Antibody Fv design against a YozE SAM-like domain-containing protein

The site on this YozE SAM-like domain-containing protein posed a problem of mixed chemistry. Aromatic and aliphatic side chains lay among acidic and basic ones, across helices and loops, so a binder had to cover nonpolar surface without stranding the charges beside it.

Target sequence: MGYTIGYKEVIKLKKTPALSFYEWLVLFRGVDRPIGDLAQDALRDPDFPKHKNFEEIRDHLQAKHASQEALKTLDDSYVYYKLDELL

Starting Fv: VH: EVQLVESGGGVVQPGGSLRLSCVASGFTFDKNLMNWVRQAPGKGLEWVAFVTSGKDKKYYAESVRGRFTISRDDSKNTVFLQMDSLRPEDTAIYYCAKTEEIYIGGFPRLISAHWGQGTLVTVSS VL: QSALTQPASVSGSPGQSITISCTGTTSGSGSFAGLSWYQQHPGKAPKAIIFDANKRPSGISNRFSGSKFGNTASLTISGLQAEDEADYYCAALDVKLFSLFGGGTKVTVL

Predicted structure:
Amino acid sequence: MGYTIGYKEVIKLKKTPALSFYEWLVLFRGVDRPIGDLAQDALRDPDFPKHKNFEEIRDHLQAKHASQEALKTLDDSYVYYKLDELL
Amino acid sequence: EVQLVESGGGVVQPGGSLRLSCVASGFTFDKNLMNWVRQAPGKGLEWVAFVTSGKDKKYYAESVRGRFTISRDDSKNTVFLQMDSLRPEDTAIYYCAKTEEIYIGGFPRLISAHWGQGTLVTVSS
Amino acid sequence: QSALTQPASVSGSPGQSITISCTGTTSGSGSFAGLSWYQQHPGKAPKAIIFDANKRPSGISNRFSGSKFGNTASLTISGLQAEDEADYYCAALDVKLFSLFGGGTKVTVL
Repeated sequence: MGYTIGYKEVIKLKKTPALSFYEWLVLFRGVDRPIGDLAQDALRDPDFPKHKNFEEIRDHLQAKHASQEALKTLDDSYVYYKLDELL
Repeated sequence: EVQLVESGGGVVQPGGSLRLSCVASGFTFDKNLMNWVRQAPGKGLEWVAFVTSGKDKKYYAESVRGRFTISRDDSKNTVFLQMDSLRPEDTAIYYCAKTEEIYIGGFPRLISAHWGQGTLVTVSS
Repeated sequence: QSALTQPASVSGSPGQSITISCTGTTSGSGSFAGLSWYQQHPGKAPKAIIFDANKRPSGISNRFSGSKFGNTASLTISGLQAEDEADYYCAALDVKLFSLFGGGTKVTVL
């Protein structure tokens, strides 16, 4: 009787907790834009630090010799991630 | 039509305080970010602070952190900037700006599309 | 200091095209997410002319165009006119969501 969660309750649960940056990023796989390429690269990287902070993720990409364009895409994507959470 | 009207500027001595107000009209205070941006005489633009609606998150430039407080009263469509411990380098025209969200490809873009005409703050002995 | 570097001035003759650069100083603080350009005439409030690097708000002439290459964004004004004489600022958000403005560029129409 009380075991079914309604649509509005599911929406509240999705906002708390928020997605990690990795979980958010991989939603864009297949998008024909730089964020889609980054998402594919993250999915193909078995060592991607999925639950680390942004600095650690950025250090990881630098250690793997990501291009300047890829690092700029990462920085831009993280700003969008934070704006999506804020808004 | 969006209008932003700043007030509360004036002349104050170092160490003094002022409270700036920005009254908004022509839109609702829902998810819009409100900003203060200043411009010292003959200088460029410098972001000061922003505040979100509904979440009451506040962000400050390092140069004003601990001295300035941004706040809003959504019932009056008004954003405030309380300025304490004022210094001569705070002398500037203070603009209020409404930041709009525009979604492109599922991502929010921010644009400060509407600005007031500014209010002058002079901090001088 | 500004994390976004612009030339202090750029000049051109009526009818020419000019380009204003905006360069990030470090990759961590120089994110170009939401990169925008503002025009400011003397004694007036700034006006947004470009957002998202290359999009124009409603009412902005198509003589204004924006682009981004690597760590540099550019504003191009084609068909330069006397009323284009103004100060121009680039702006972006960094990864901490702090708003950053460039130092500004004075455009002179000769």

Every structure and every change in binding described here came from computation, and none was checked by experiment. Numbering runs sequentially along each chain, with binder residues marked heavy or light. Each mutant was compared with the parent, meaning the best design at that point. The first parent, the starting Fv, could not be placed reliably on the target.

Mutant 1. Per the model, heavy G105S with light G34K probably impaired recognition of the target. The swaps gave side chains to glycines in CDR-H3 and CDR-L1, which can restrict how a loop bends. Neither parent nor mutant had a dependable pose, so contacts offered no explanation. The parent stayed.

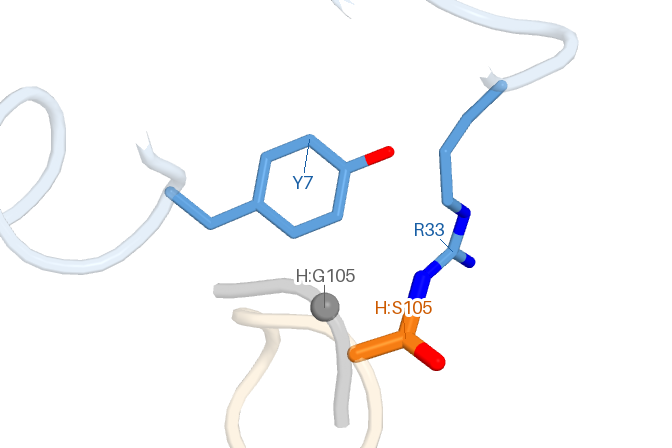
Heavy G105S near target Y7 and R33, with the old side chain gray, the new one orange and target residues blue. Throughout, dashed lines are the polar contacts of just the one model drawn; the discussion ignores those that don't recur across predictions.

Mutant 2. Consider light S27T, which tended to leave predicted binding alone. This CDR-L1 swap added a methyl group and kept the hydroxyl. The threonine made no persistent contact with the target, and it was not kept.

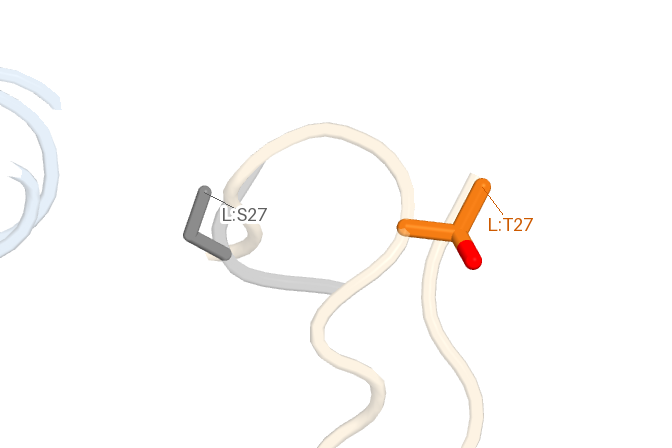
Light S27T, with the old binder overlaid on the new pose and no target residue near enough to draw.

Mutant 3. With heavy E101T, the binder was predicted to grip the target better. A credible pose emerged, in which the CDR-H3 threonine rested against target L87. Losing the carboxylate may have helped, since a charge is a poor neighbour for leucine and target D84 and E85 were close in sequence. This mutant became the parent.

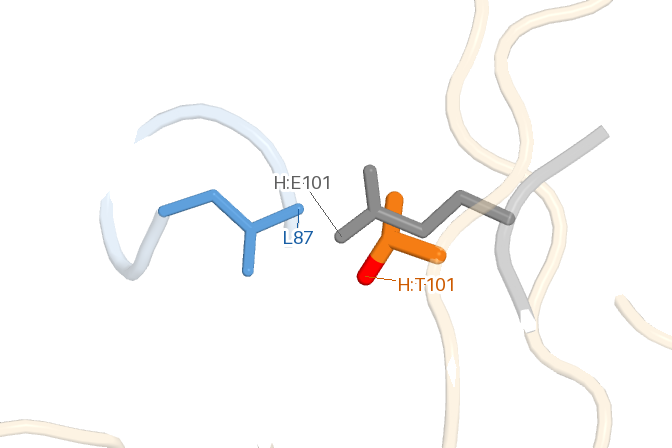
Heavy E101T beside target L87.

Mutant 4. The variant carrying heavy F107E and light A33L showed sharply reduced binding in the model. In the parent, heavy F107 of CDR-H3 lay against target W24, F28, I35 and Y80. Light A33 of CDR-L1 touched target D76, V79 and Y80, and its backbone hydrogen-bonded to D76. The mutant had no reliable pose. A carboxylate in that nonpolar cluster was a plausible cause, though the larger leucine could also have contributed. Both swaps were dropped.

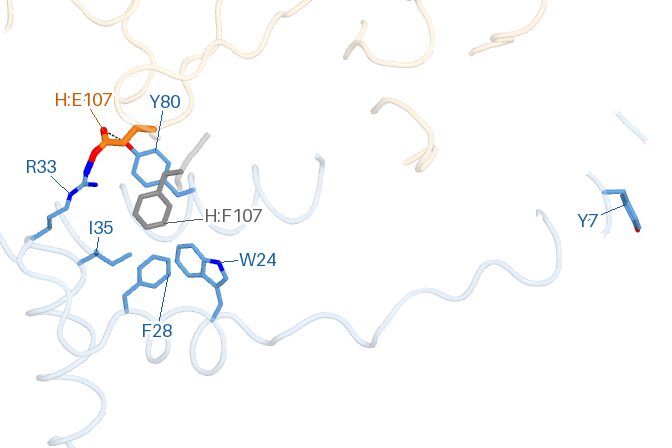
Heavy F107E with target Y7, W24, F28, R33, I35 and Y80.

Mutant 5. The predicted binding verdict on light L97D was that it worsened. The CDR-L3 leucine had nestled against target K82, L83 and L86, whereas aspartate found no lasting partner, even with the lysine there. The backbone hydrogen bonds from light F32 and A33 to target D76 also disappeared. New hydrogen bonds, from heavy K57 to the target E85 backbone and heavy R109 to target Y80, apparently did not make up for the lost nonpolar contact. Leucine stayed.

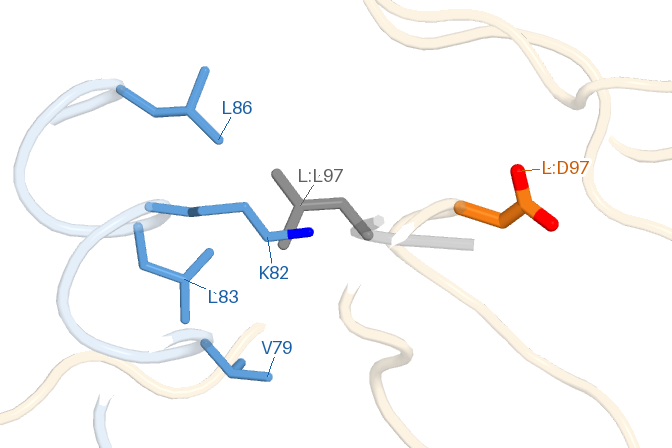
Light L97D with target V79, K82, L83 and L86.

Mutant 6. Per the model, heavy T101L with light L97F probably weakened recognition. The parent's residues had met target L87 and the target K82, L83 and L86 patch, respectively, but the mutant could not be placed with confidence. Both replacements were nonpolar and larger, so crowding was possible at either position. Neither was kept.

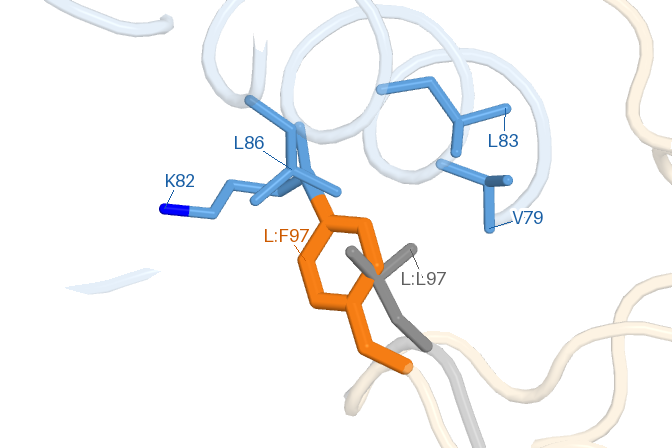
Light L97F with target V79, K82, L83 and L86.

Mutant 7. Consider heavy S112M with light F98Q, which tended to improve predicted binding. Neither position, in CDR-H3 and CDR-L3 respectively, held a consistent target contact before or after. Elsewhere, heavy R109 gained a hydrogen bond to target Y80, and heavy T101 drew away from target L87. The effect may have been indirect, through loop shape, and could not be assigned to one swap. Both passed into the new parent.

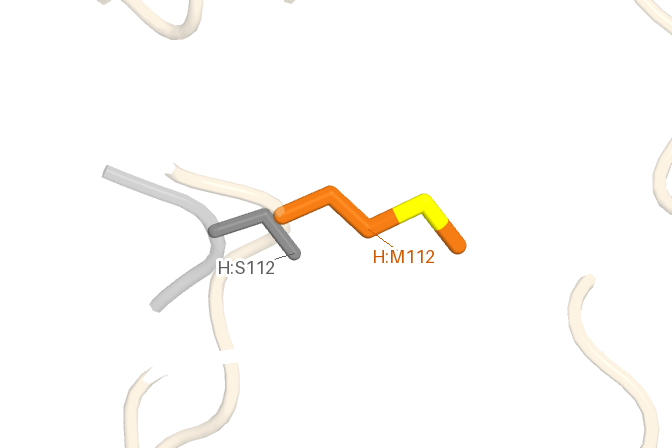
Heavy S112M, with no target residue close enough to be shown.

Mutant 8. With heavy Y59F and light A33R, the binder was expected to grip the target less well. Heavy 59, in CDR-H2, touched target L86 as either residue. Light A33 had sat against target D76 and Y80, while arginine formed salt bridges with target D75 and D76 and reached V79, leaving Y80. Light L93 also lost target V79. The salt bridges perhaps failed to repay the cost of fitting a long, charged side chain there. The parent was retained.

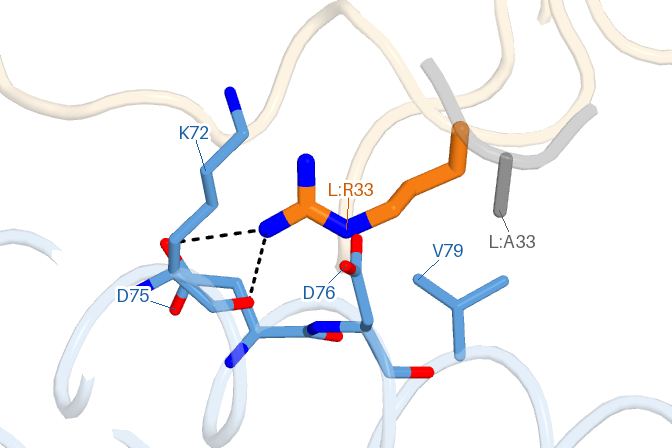
Light A33R with target K72, D75, D76 and V79, the old binder overlaid on the new pose.

Mutant 9. The heavy G105W variant showed essentially unchanged binding in the model. The glycine backbone had hydrogen-bonded to target Y7, and tryptophan instead leaned on target R33. An indole can stack against arginine, so one interaction may simply have replaced another. Glycine stayed.

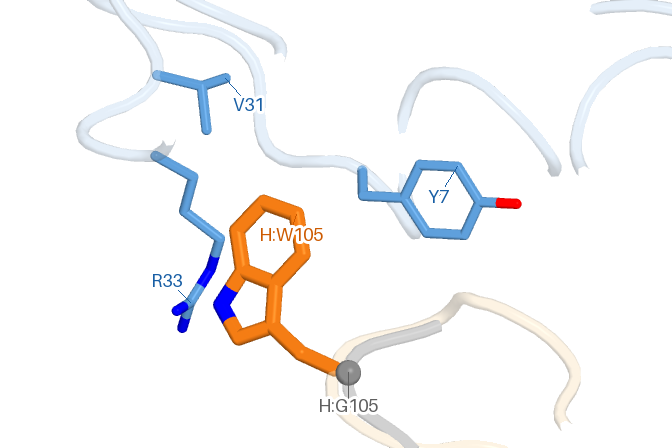
Heavy G105W with target Y7, V31 and R33.

Mutant 10. For light L97W, the computed verdict was much worse binding. Leucine's contacts with target K82, L83 and L86 gave way to a complex with no trustworthy pose. Together with the aspartate and phenylalanine mutants, this suggested a spot suited to a nonpolar side chain of moderate size, with little room for a rigid ring. The swap was discarded.

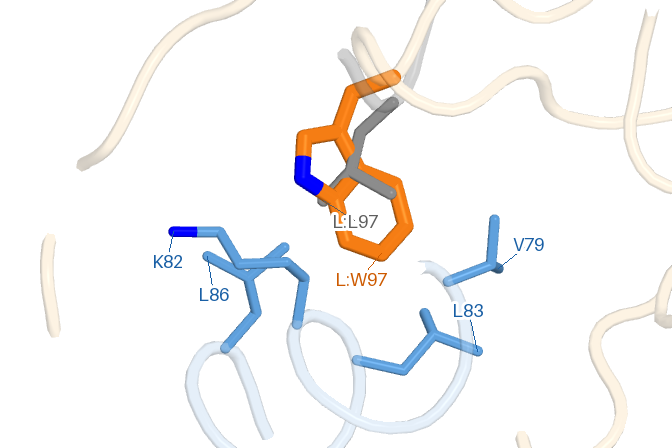
Light L97W with target V79, K82, L83 and L86.

Mutant 11. Per the model, heavy Y59F on its own probably left recognition intact. The ring still met target L86, so the hydroxyl seemed dispensable. Heavy R109 gained packing against target Y80, while light L97 lost target L86. The swap was not kept, but it pointed to light A33R as the likely source of the loss in mutant 8.

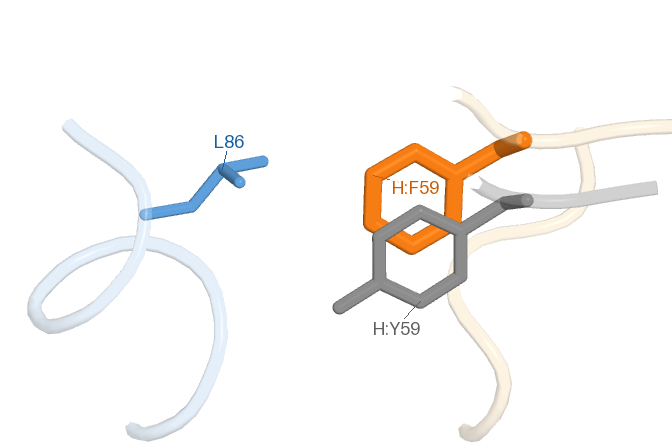
Heavy Y59F beside target L86.

Mutant 12. Consider heavy T101A, which made little difference to predicted binding. Both residues only grazed target L87, although the mutant lost the contacts of heavy F50 with target L86 and heavy F107 with target Y7. Since alanine served about as well, the earlier gain probably owed more to removing glutamate than to adding threonine. The parent kept T101.

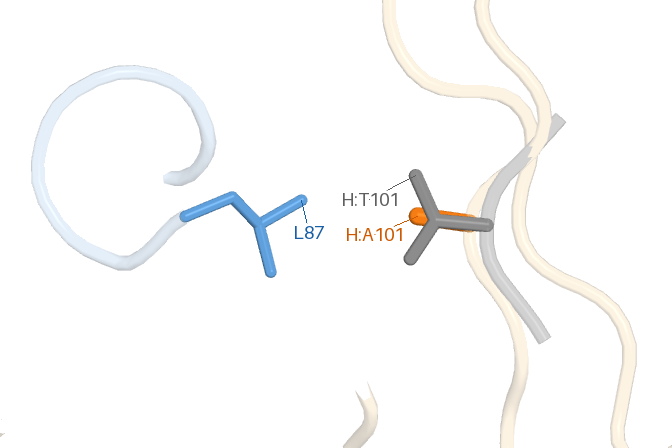
Heavy T101A near target L87, with the old binder superimposed on the new pose.

Mutant 13. With heavy R109H and light V95S, the modelled grip on the target was worse. In CDR-H3, histidine lay against target Y80 in place of arginine's hydrogen bond. In CDR-L3, valine had touched target F54, D75 and Y78, whereas serine made a backbone hydrogen bond with target K82. The binder shifted, and heavy F107 lost target Y7 and W24, while heavy Y103 gained a hydrogen bond to target D84. Lost aromatic contacts may have outweighed the new polar ones, but the swaps could not be separated. Both were dropped.

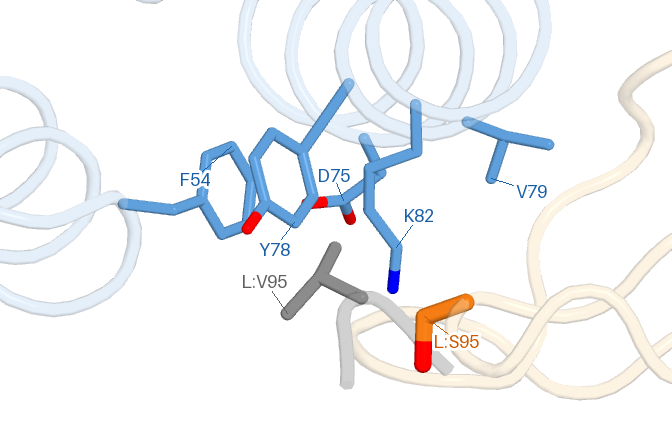
Light V95S with target F54, D75, Y78, V79 and K82.

Mutant 14. The heavy F107W variant showed about the same predicted binding. Phenylalanine had reached target Y7, I11, W24, F28, I35 and Y80, of which tryptophan kept only Y7, F28 and I35. Heavy P108 lost target L83, and heavy R109 lost its bond to target Y80. The contacts did not explain why these losses cost so little. The parent stood.

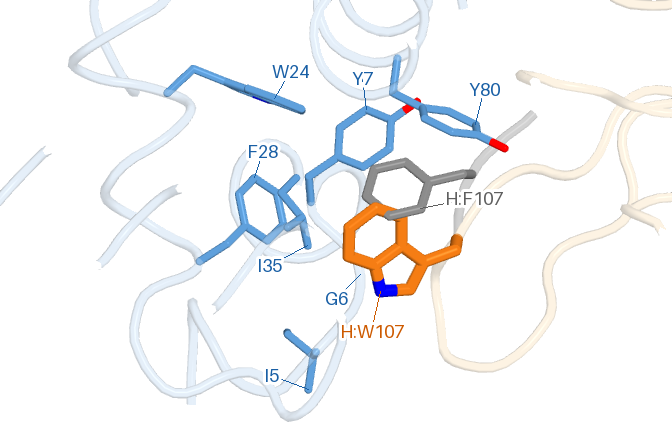
Heavy F107W with target Y7, W24, F28, I35 and Y80 among the residues drawn.

Mutant 15. The modelled verdict on heavy R109F with light T26S was poorer binding. Phenylalanine could not reproduce arginine's hydrogen bond to target Y80 and only brushed target R33 and Y80. In CDR-L1, light T26 had made a backbone hydrogen bond with target R58, while serine merely skimmed target Q68. The pose moved, and heavy F107 again lost target Y7 and W24. Either swap could have been responsible, and neither was kept.

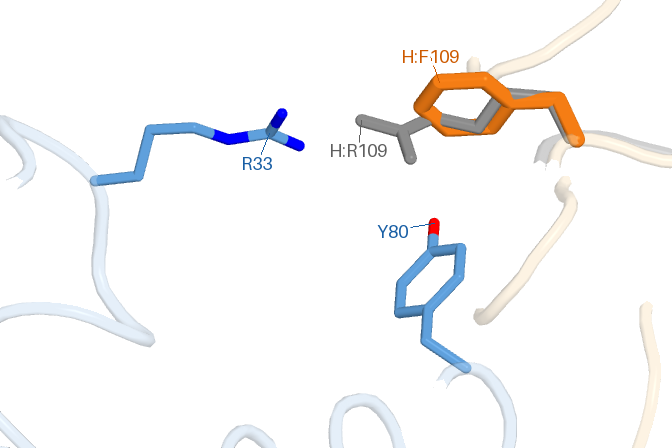
Heavy R109F with target R33 and Y80, the old binder overlaid on the new pose.

Mutant 16. Per the model, heavy R109Y with light A33V probably impaired recognition. Tyrosine hydrogen-bonded to target R33 instead of Y80, and valine added target V79 to alanine's contacts with D76 and Y80. However, heavy F107 lost target W24 and heavy P108 lost target L83. Every replacement of heavy R109 had coincided with losing W24, hinting that arginine helped position the loop, though each came with a second swap. The parent was unchanged.

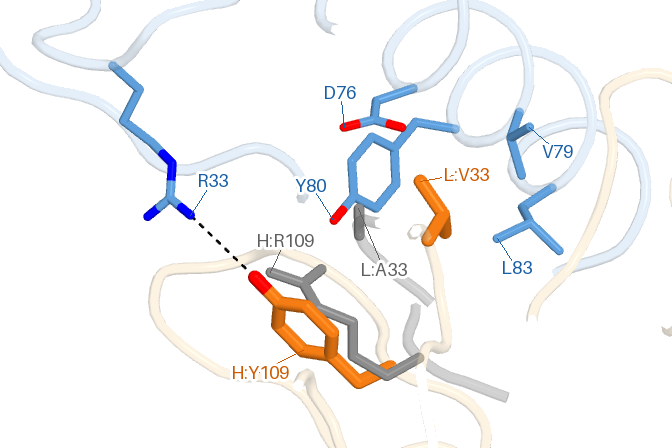
Light A33V and heavy R109Y with target R33, D76, V79, Y80 and L83.

Mutant 17. Consider heavy F107L, which tended to strengthen predicted binding. Leucine kept target W24, F28, I35 and Y80 and gave up Y7 and I11. Heavy T101 returned to target L87 and heavy Y103 gained a hydrogen bond to target D84, while light A33 lost its packing against target D76. A smaller, more flexible nonpolar side chain may have let CDR-H3 settle more comfortably. This mutant became the parent.

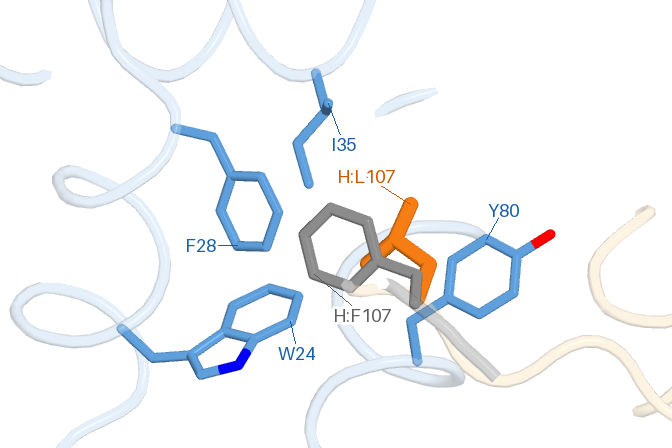
Heavy F107L with target W24, F28, I35 and Y80, the old binder superimposed on the new pose.

Mutant 18. With heavy D56N and heavy I102V, the binder was predicted to grip the target about the same. Heavy 56, in CDR-H2, had no regular target contact whether charged or neutral. In CDR-H3, isoleucine had touched target I5, and valine touched target Y3, I5 and Y7. The wider contact brought no evident gain, and neither swap was kept.

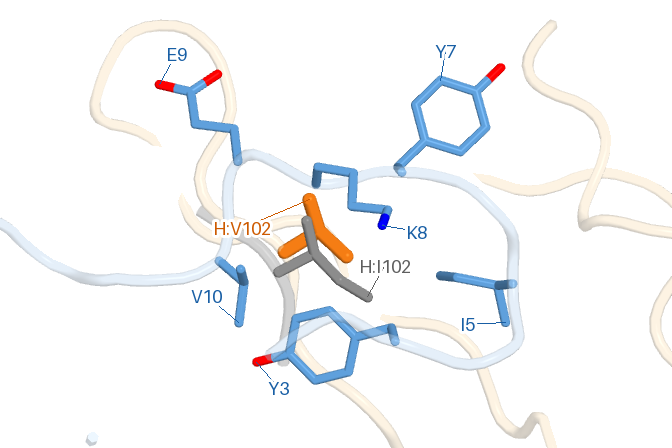
Heavy I102V with target Y3, I5, Y7, K8, E9 and V10.

The best design was mutant 17, carrying heavy E101T, F107L and S112M and light F98Q. It was predicted to bind far better than the starting Fv, although its interface was modelled with only moderate confidence.

Final Fv: VH: EVQLVESGGGVVQPGGSLRLSCVASGFTFDKNLMNWVRQAPGKGLEWVAFVTSGKDKKYYAESVRGRFTISRDDSKNTVFLQMDSLRPEDTAIYYCAKTETIYIGGLPRLIMAHWGQGTLVTVSS VL: QSALTQPASVSGSPGQSITISCTGTTSGSGSFAGLSWYQQHPGKAPKAIIFDANKRPSGISNRFSGSKFGNTASLTISGLQAEDEADYYCAALDVKLQSLFGGGTKVTVL

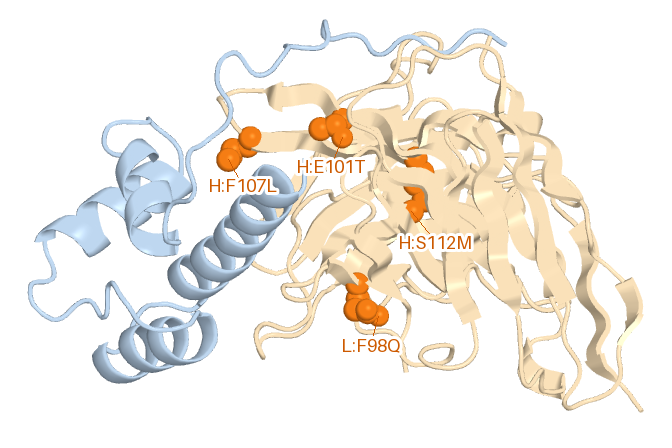
The whole final complex, with the target pale blue, the binder pale orange and side chains that differ from the start as orange spheres.

The predictions favored well-fitted nonpolar side chains at the heart of this site. Against target W24, F28, I35 and Y80, heavy 107 did best as leucine, tolerated aromatic rings and fared badly as glutamate in a paired swap. Against target K82 and L83, light 97 did best as leucine, with aspartate and tryptophan both disfavored. Heavy P108 and L110 also covered target L83, light V95 met target F54, D75 and Y78, and CDR-H2 surrounded target L86, where heavy 59 could be tyrosine or phenylalanine. Near target L87, heavy 101 suited a small, uncharged residue.

The modelled polar contacts included hydrogen bonds from light S31 and the light F32 and A33 backbones to target D76, and from heavy Y103 to target D84. Alanine was the safest choice at light 33, since every larger residue appeared in a poorer mutant, even arginine with its salt bridges. The predictions also leaned toward keeping heavy R109, with less certainty: it was never swapped alone, and in the final model it sat near the like charge of target R33. Overall, they argued against acids on the nonpolar patches and against adding bulk merely to reach more of the target.